Interviewer: The starting design is a nanobody against a Lactococcus protein with a DNA endonuclease I-HmuI-like NUMOD-like domain.

Target: MAWSKESREKQSNRFLNPFKVIDYRGEVIAVYKNSVQAEKDGFQSNAIRQVLNGRAKSHKGFTFERISVDEYLEYIGEE

Starting nanobody: EVQLLESGGGLVQPGGSLRLSCAASGRTSGIIKMAWFRQAPGKERELVSEIKRSGKTNYADSVKGRFTISRDNSKNTLYLQMNSLKPEDTAVYYCNAARRLGDAVFFYWGQGTLVTVSS

Predicted complex (target, then binder):
């Protein structure tokens, strides 16, 4: 199926649930598009979501904070 | 990974100058932005200045006209020239790099270098 550029971008943005990874010192060390993306780096997506929802304090020694889609797009864009 | 090593901090009198350096090594491809942050005792870490891959720069209002960020791509080194230093500039200065890998961004921090501006 051939999609317009705008349609592909809208579909890509539907999977955006971005968040910061924060280490024990309080430093931001990563920004991910969504929790599934973080699995490639050894995180468990369900555990991340439990921290983000306030149901757990941390996962693997990290905390996580949601960010807006606009803030995420600012991070990944070249400026 | 990316390793960042700051140097150039020290004690200086008000009105003086210092030049900070940050040497980047490791997987430096994909760095889209480098920055200086600072943290004074009892305060939150704040952005001082940043420089993007494009060469565009940004400065905190408190340092505009006094500080200049630059980089030497051949040496993978970020600089901060600090002129007309004030006691309020006293802080640990941290180098920061943002590296994009696909749809994720990774941030790397140096250990910091102390700048003290005091009579």
């Amino acid at each position: 199926m051939a999609w317009s550029k705008e349609s592909r971008e809208k579909q890509s943005n539907r999977f955006l649930n971005p968040f910061k990874v924060i280490d024990y010192r309080g430093e931001v060390i990563a920004v991910y598009k969504n929790s599934v993306q973080a699995e490639k780096d050894g995180f468990q997506s369900n555990a991340i979501r439990q921290v983000l929802n306030g149901r757990a304090k941390s996962h693997k020694g990290f905390t996580f904070e949601r960010i807006s889609v606009d803030e995420y797009l600012e991070y990944i864009g070249e400026e | 990974e990316v390793q960042l090593l700051e140097s150039g901090g020290g004690l200086v009198q008000p009105g003086g100058s210092l030049r900070l350096s940050c040497a980047a090594s490791g997987r430096t491809s994909g760095i889209i932005k480098m920055a200086w942050f600072r943290q004074a005792p009892g305060k939150e870490r704040e952005l001082v200045s940043e420089i993007k891959r494009s060469g565009k720069t940004n400065y905190a209002d408190s340092v505009k006209g006094r500080f200049t960020i630059s980089r030497d791509n051949s040496k993978n080194t970020l600089y901060l020239q600090m002129n007309s230093l004030k006691p309020e500039d006293t802080a640990v200065y941290y180098c920061n790099a943002a590296r994009r890998l696909g749809d994720a961004v990774f941030f790397y921090w140096g250990q910091g270098t102390l700048v003290t501006v005091s009579s």

How does it sit?

Designer: Mainly on its CDR3 loop. Numbering each chain sequentially, binder V105 and F107 form backbone hydrogen bonds with a target strand at V31 and I29. Binder D103 and framework R45 form salt bridges with target K33 and E27, respectively. Every structure and binding effect here is a computed prediction, not a measurement.

Interviewer: Each round edits the template, the best design so far. How would A104T, in CDR3, compare with the start?

Designer: Higher predicted affinity, so it becomes the template. Threonine keeps alanine's contact with target Y32, perhaps filling the space better. Binder I32 also reaches target Y75, while binder F106 leaves target Y32.

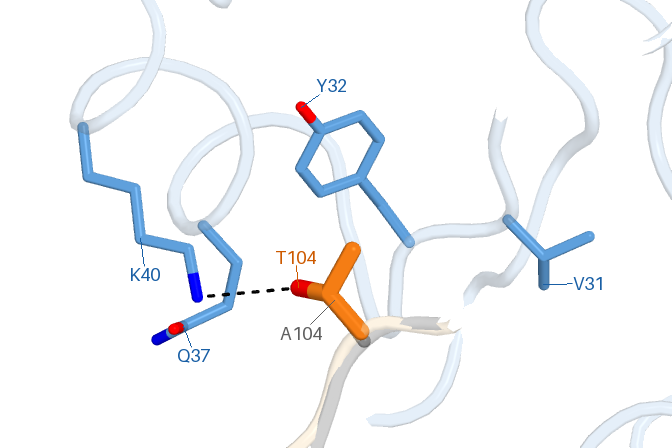
A104T near target V31, Y32, Q37 and K40, with the old side chain gray, the new one orange and target residues blue. Here and below, any dashes link polar atoms that lie close in one sampled model; only those that persist from model to model count as bonds in the text.

Interviewer: Does T104G make it stick better?

Designer: No, predicted binding is much worse. Glycine loses the packing on target Y32 and only grazes its surroundings. It may also loosen the loop.

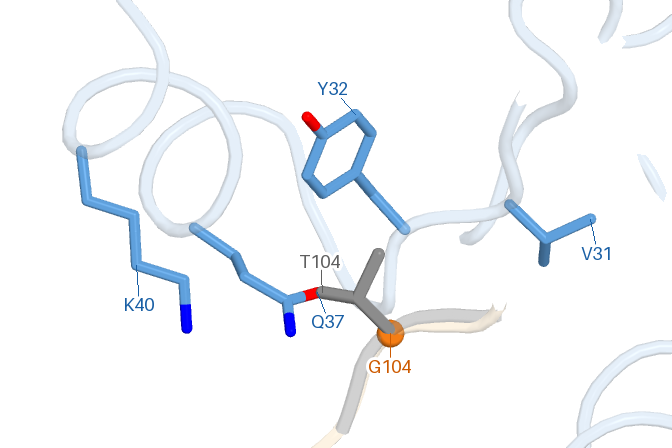
T104G near target V31, Y32, Q37 and K40.

Interviewer: True or false: F107A boosts affinity.

Designer: False; predicted affinity falls. Phenylalanine covers target V28 through V31, plus Y75. Alanine keeps the backbone bond but packs only against I29, probably leaving too much hydrophobic surface uncovered.

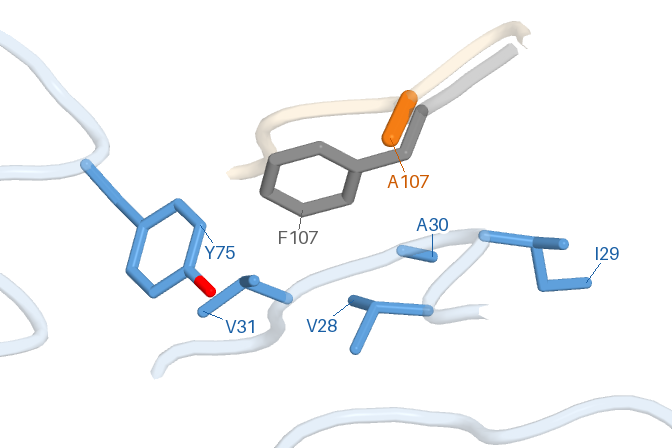
F107A near target V28, I29, A30, V31 and Y75.

Interviewer: Is R100K+F107L, both in CDR3, positive, negative or null?

Designer: Positive in the prediction, and both carry forward. Lysine trades arginine's contacts with target I76 for a salt bridge to E78, which binder R53 now engages too. Leucine retains target V28 and I29. The acidic E78 suits positive charge, but neither edit can be credited alone.

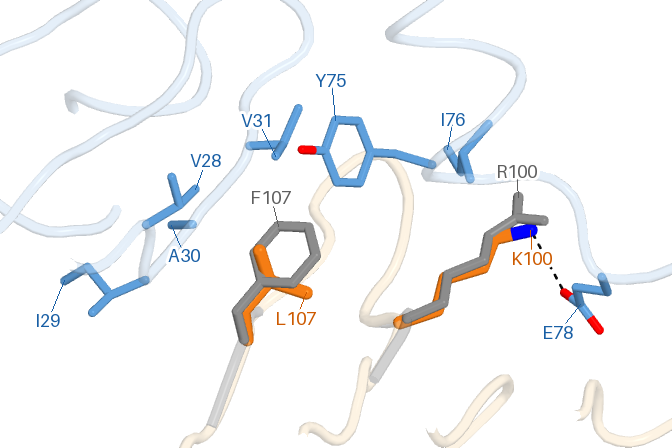
R100K+F107L near target V28 through V31, Y75, I76 and E78.

Interviewer: Would D103L+T104V be a gain or a loss?

Designer: A large predicted loss, with no reliable binding pose. Leucine cannot replace aspartate's salt bridge to target K33, and valine lacks threonine's hydroxyl. Either could matter.

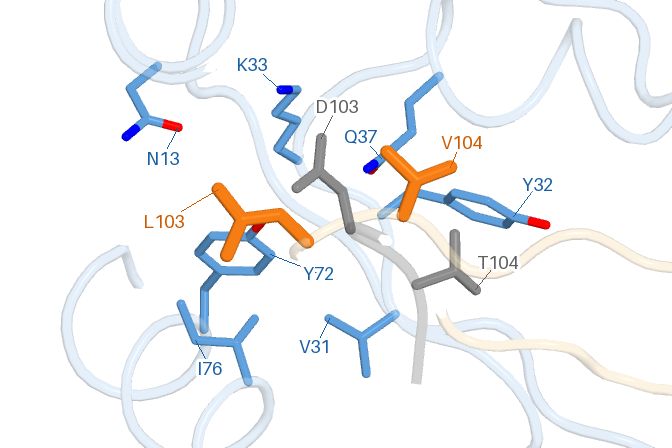
D103L+T104V near target residues including Y32, K33, Q37 and Y72.

Interviewer: Imagine changing the template only by V105Y. How does it compare?

Designer: Far lower predicted affinity, and the placement becomes uncertain. Valine pairs with the target strand while nestling against target Y75 and I76. Tyrosine may fit that spot poorly.

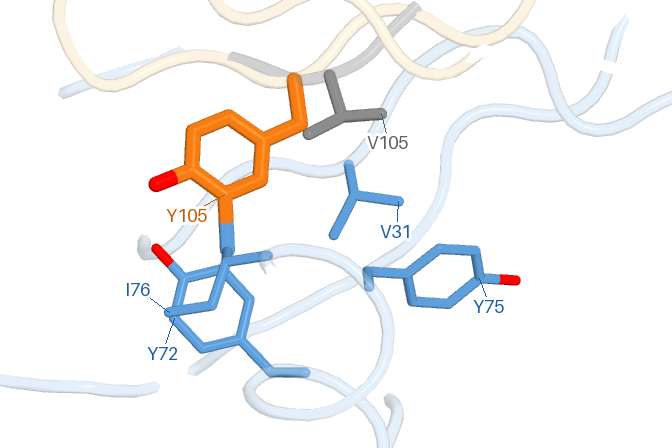
V105Y near target V31, Y72, Y75 and I76.

Interviewer: Does D103F improve binding?

Designer: No, the prediction is much worse, again without a dependable pose. An aromatic ring cannot offer target K33 a countercharge, which suggests the small acid helps anchor the loop.

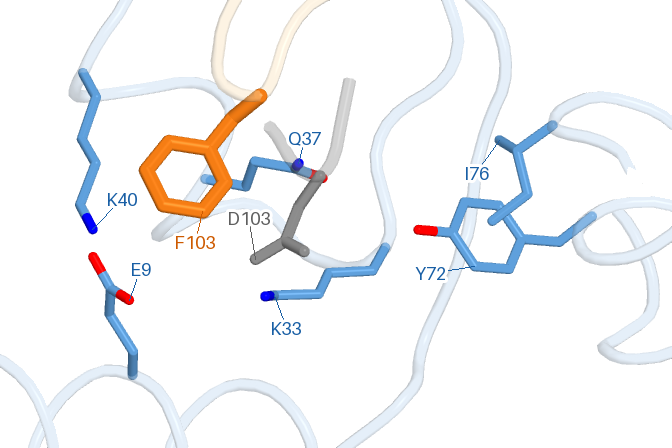
D103F near target residues including K33, Q37, K40 and Y72.

Interviewer: True or false: F106Y, in CDR3, raises affinity.

Designer: True, as modelled, and it joins the template. Phenylalanine rests on target A30; tyrosine instead packs against target D41 and hydrogen bonds to it. Binder T104 also gains target K40. The added hydroxyl seems well suited to this charged helix.

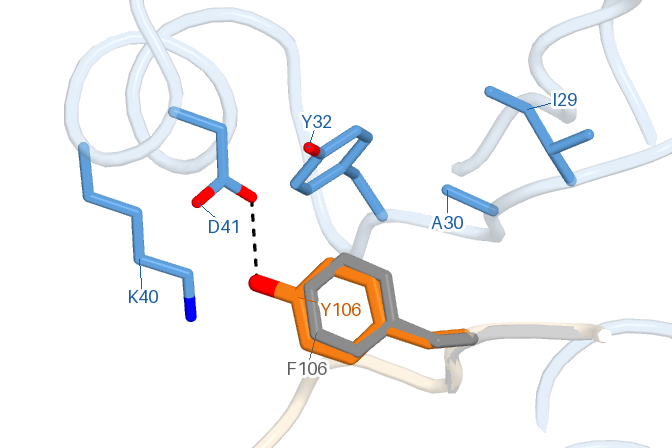
F106Y near target I29, A30, Y32, K40 and D41.

Interviewer: What is the effect of D103E+V105P?

Designer: Strongly negative in the prediction, with no trustworthy pose. Glutamate keeps the charge facing target K33 but is longer. Proline lacks the backbone NH used in strand pairing, so it could disrupt the bond to target V31. Their effects cannot be separated.

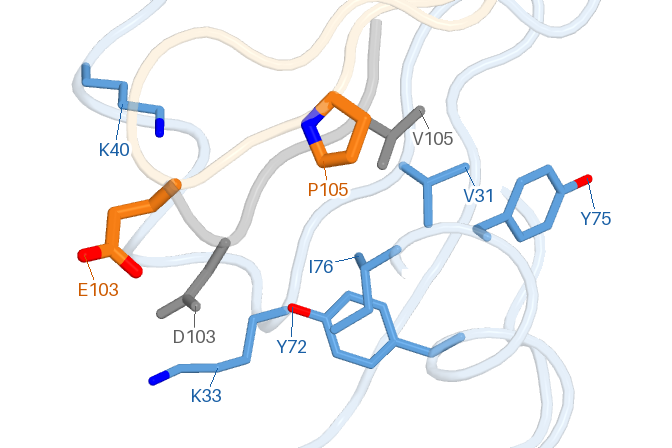
D103E+V105P laid onto the template's pose, near target residues including V31, K33, Y75 and I76.

Interviewer: Gain or loss for K52S+T104V?

Designer: A large computed loss. In CDR2, serine gives up lysine's salt bridge to target E74 and contact with E79. Valine still touches target Y32 and K40 but loses threonine's hydrogen bond to K40. Both are plausible causes.

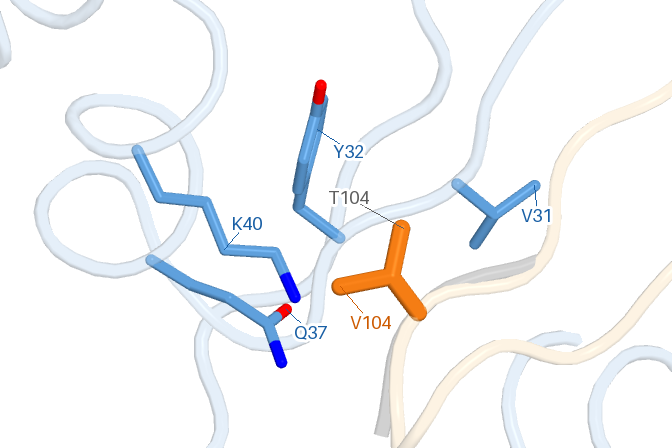
T104V near target V31, Y32, Q37 and K40.

Interviewer: How would V105M compare with the template?

Designer: Much lower predicted affinity. Methionine keeps valine's contacts with target V31, Y75 and I76, so those don't explain it. Elsewhere, binder I32 loses target I76 and binder K52 loses target E74, so the longer chain may shift the neighboring loops.

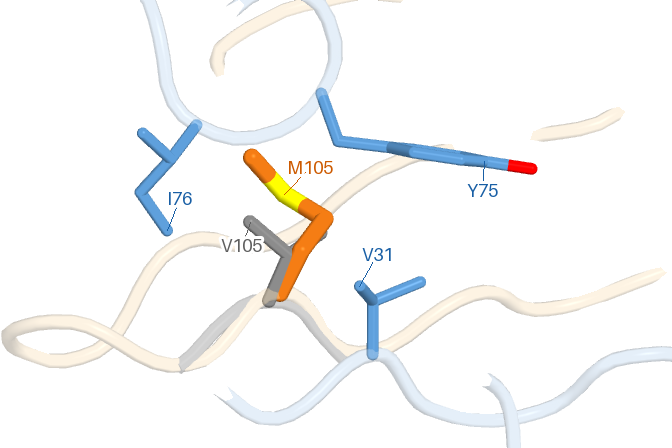
V105M near target V31, Y75 and I76.

Interviewer: Does T104L tighten binding?

Designer: No, it is predicted to weaken it greatly. Leucine keeps target Y32 and reaches Q37, but loses K40. Binder D103 also loses its packing on target K33 and backbone bond to Y72. The extra bulk probably displaces the loop.

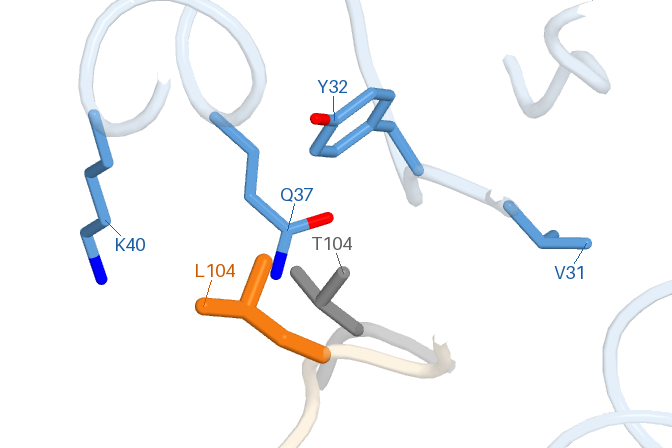
T104L near target V31, Y32, Q37 and K40.

Interviewer: True or false: V105Y+L107M increases affinity.

Designer: False; modelled affinity drops. Tyrosine does find a pose here, hydrogen bonding to target E78 but losing I76, while methionine adds target Y75. Binder K33 gains a salt bridge to target E78 as binder K52 loses its own to E74. The new contacts apparently don't compensate.

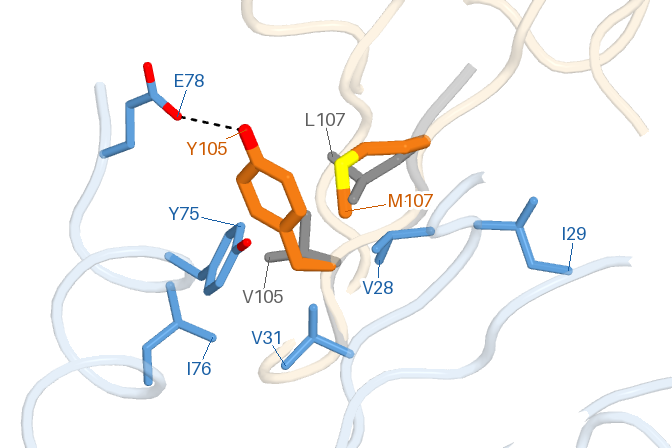
V105Y+L107M near target V28, I29, V31, Y75, I76 and E78.

Interviewer: Is S29D+M34L, in CDR1, positive, negative or null?

Designer: Essentially null in the prediction, so the template stays. Neither position holds a steady contact with the target, before or after.

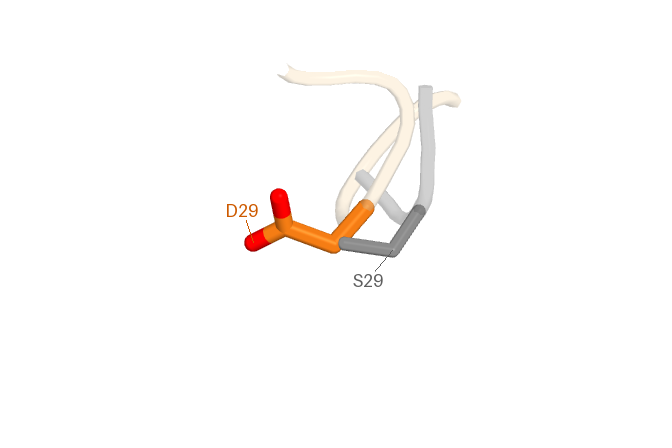
S29D, with no target residue close enough to draw.

Interviewer: Would Y106S be a gain or a loss?

Designer: A large predicted loss. Serine has a hydroxyl but seems too short to reach target D41, and merely brushes I29 and A30. Binder T104 and V105 also lose packing on target K40 and Y75, respectively, so the ring may support its neighbors.

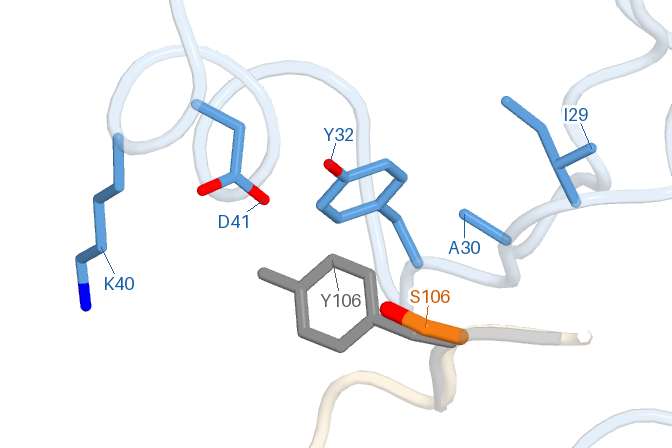
Y106S near target I29, A30, Y32, K40 and D41.

Interviewer: Suppose the template takes K56Y+L107F. How does it compare?

Designer: Far lower predicted affinity. CDR2 loses a faint contact with target E79. Phenylalanine regains target A30, V31 and Y75, yet binder I32 loses target I76 and binder K52 loses target E74. Broader local packing need not help overall, though either edit could be responsible.

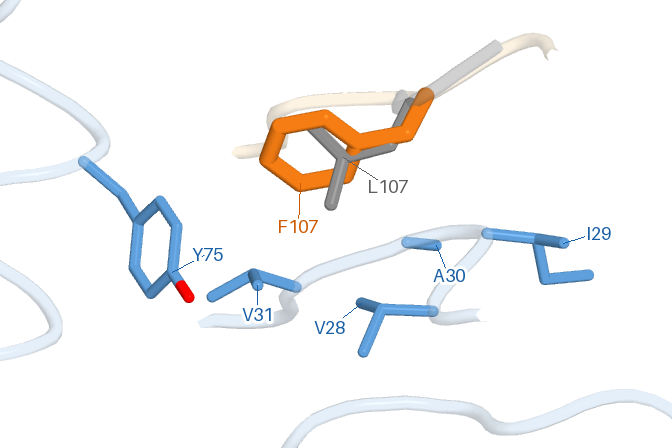
L107F near target V28, I29, A30, V31 and Y75.

Interviewer: Does M34Q+Y106F make it stick better?

Designer: No, predicted binding is worse. Binder position 34 still makes no steady contact, while phenylalanine gives up target D41 and returns to A30. That fits the earlier benefit of the hydroxyl, although glutamine could also disturb the nanobody's fold.

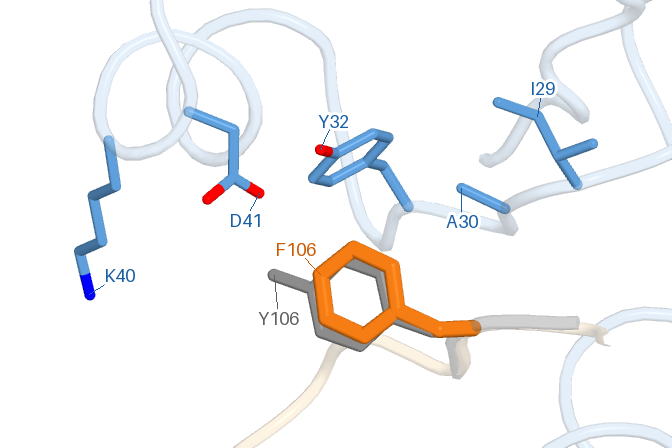
Y106F near target I29, A30, Y32, K40 and D41.

Interviewer: True or false: I32G, in CDR1, boosts affinity.

Designer: False; computed affinity goes down. Isoleucine lies against target I76 and E78, and glycine loses both. Binder K33 picks up target E78, but binder K52 loses target E74 and E79. The isoleucine may help seat the binder against this end of the target.

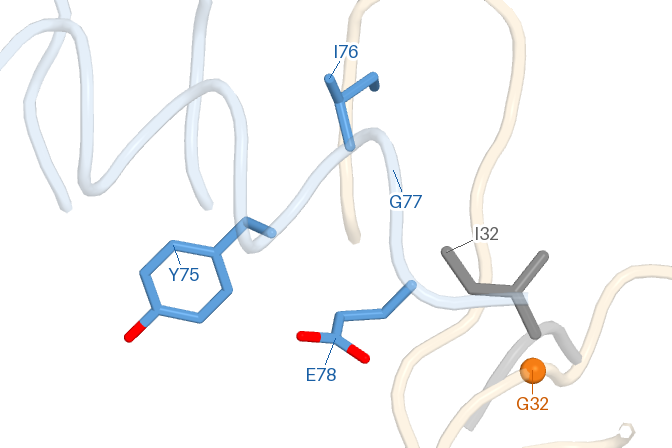
I32G near target Y75, I76, G77 and E78.

Interviewer: Which design is best overall?

Designer: The one carrying R100K+A104T+F106Y+F107L. It is predicted to bind far better than the start, with a confidently modelled interface.

Final nanobody: EVQLLESGGGLVQPGGSLRLSCAASGRTSGIIKMAWFRQAPGKERELVSEIKRSGKTNYADSVKGRFTISRDNSKNTLYLQMNSLKPEDTAVYYCNAARKLGDTVYLYWGQGTLVTVSS

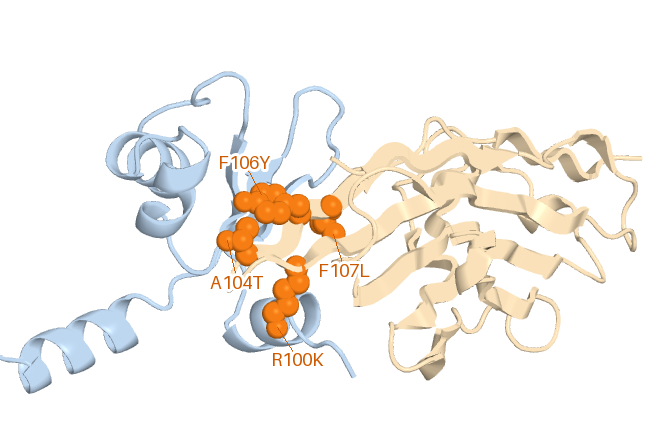
The final complex, with the target pale blue, the binder pale orange and side chains that differ from the start as orange spheres.

Interviewer: What does this target want from a binder?

Designer: The predictions favor a CDR3 paired with the target strand through binder positions 105 and 107. Compact valine suits 105, against target Y75 and I76, and 107 wants a hydrophobic side chain larger than alanine, with leucine in the best design. Binder D103 supplies a short acid for target K33, T104 a small polar group for target K40, and Y106 a ring carrying a hydroxyl to target D41.

Around that core, they favor binder I32 on target I76, and positive charges at binder 45, 52, 53 and 100 facing target E27, E74 and E78. They argue against glycine at binder 32 or 104, bulk at 103 through 105, and trimming 106 to serine or 107 to alanine.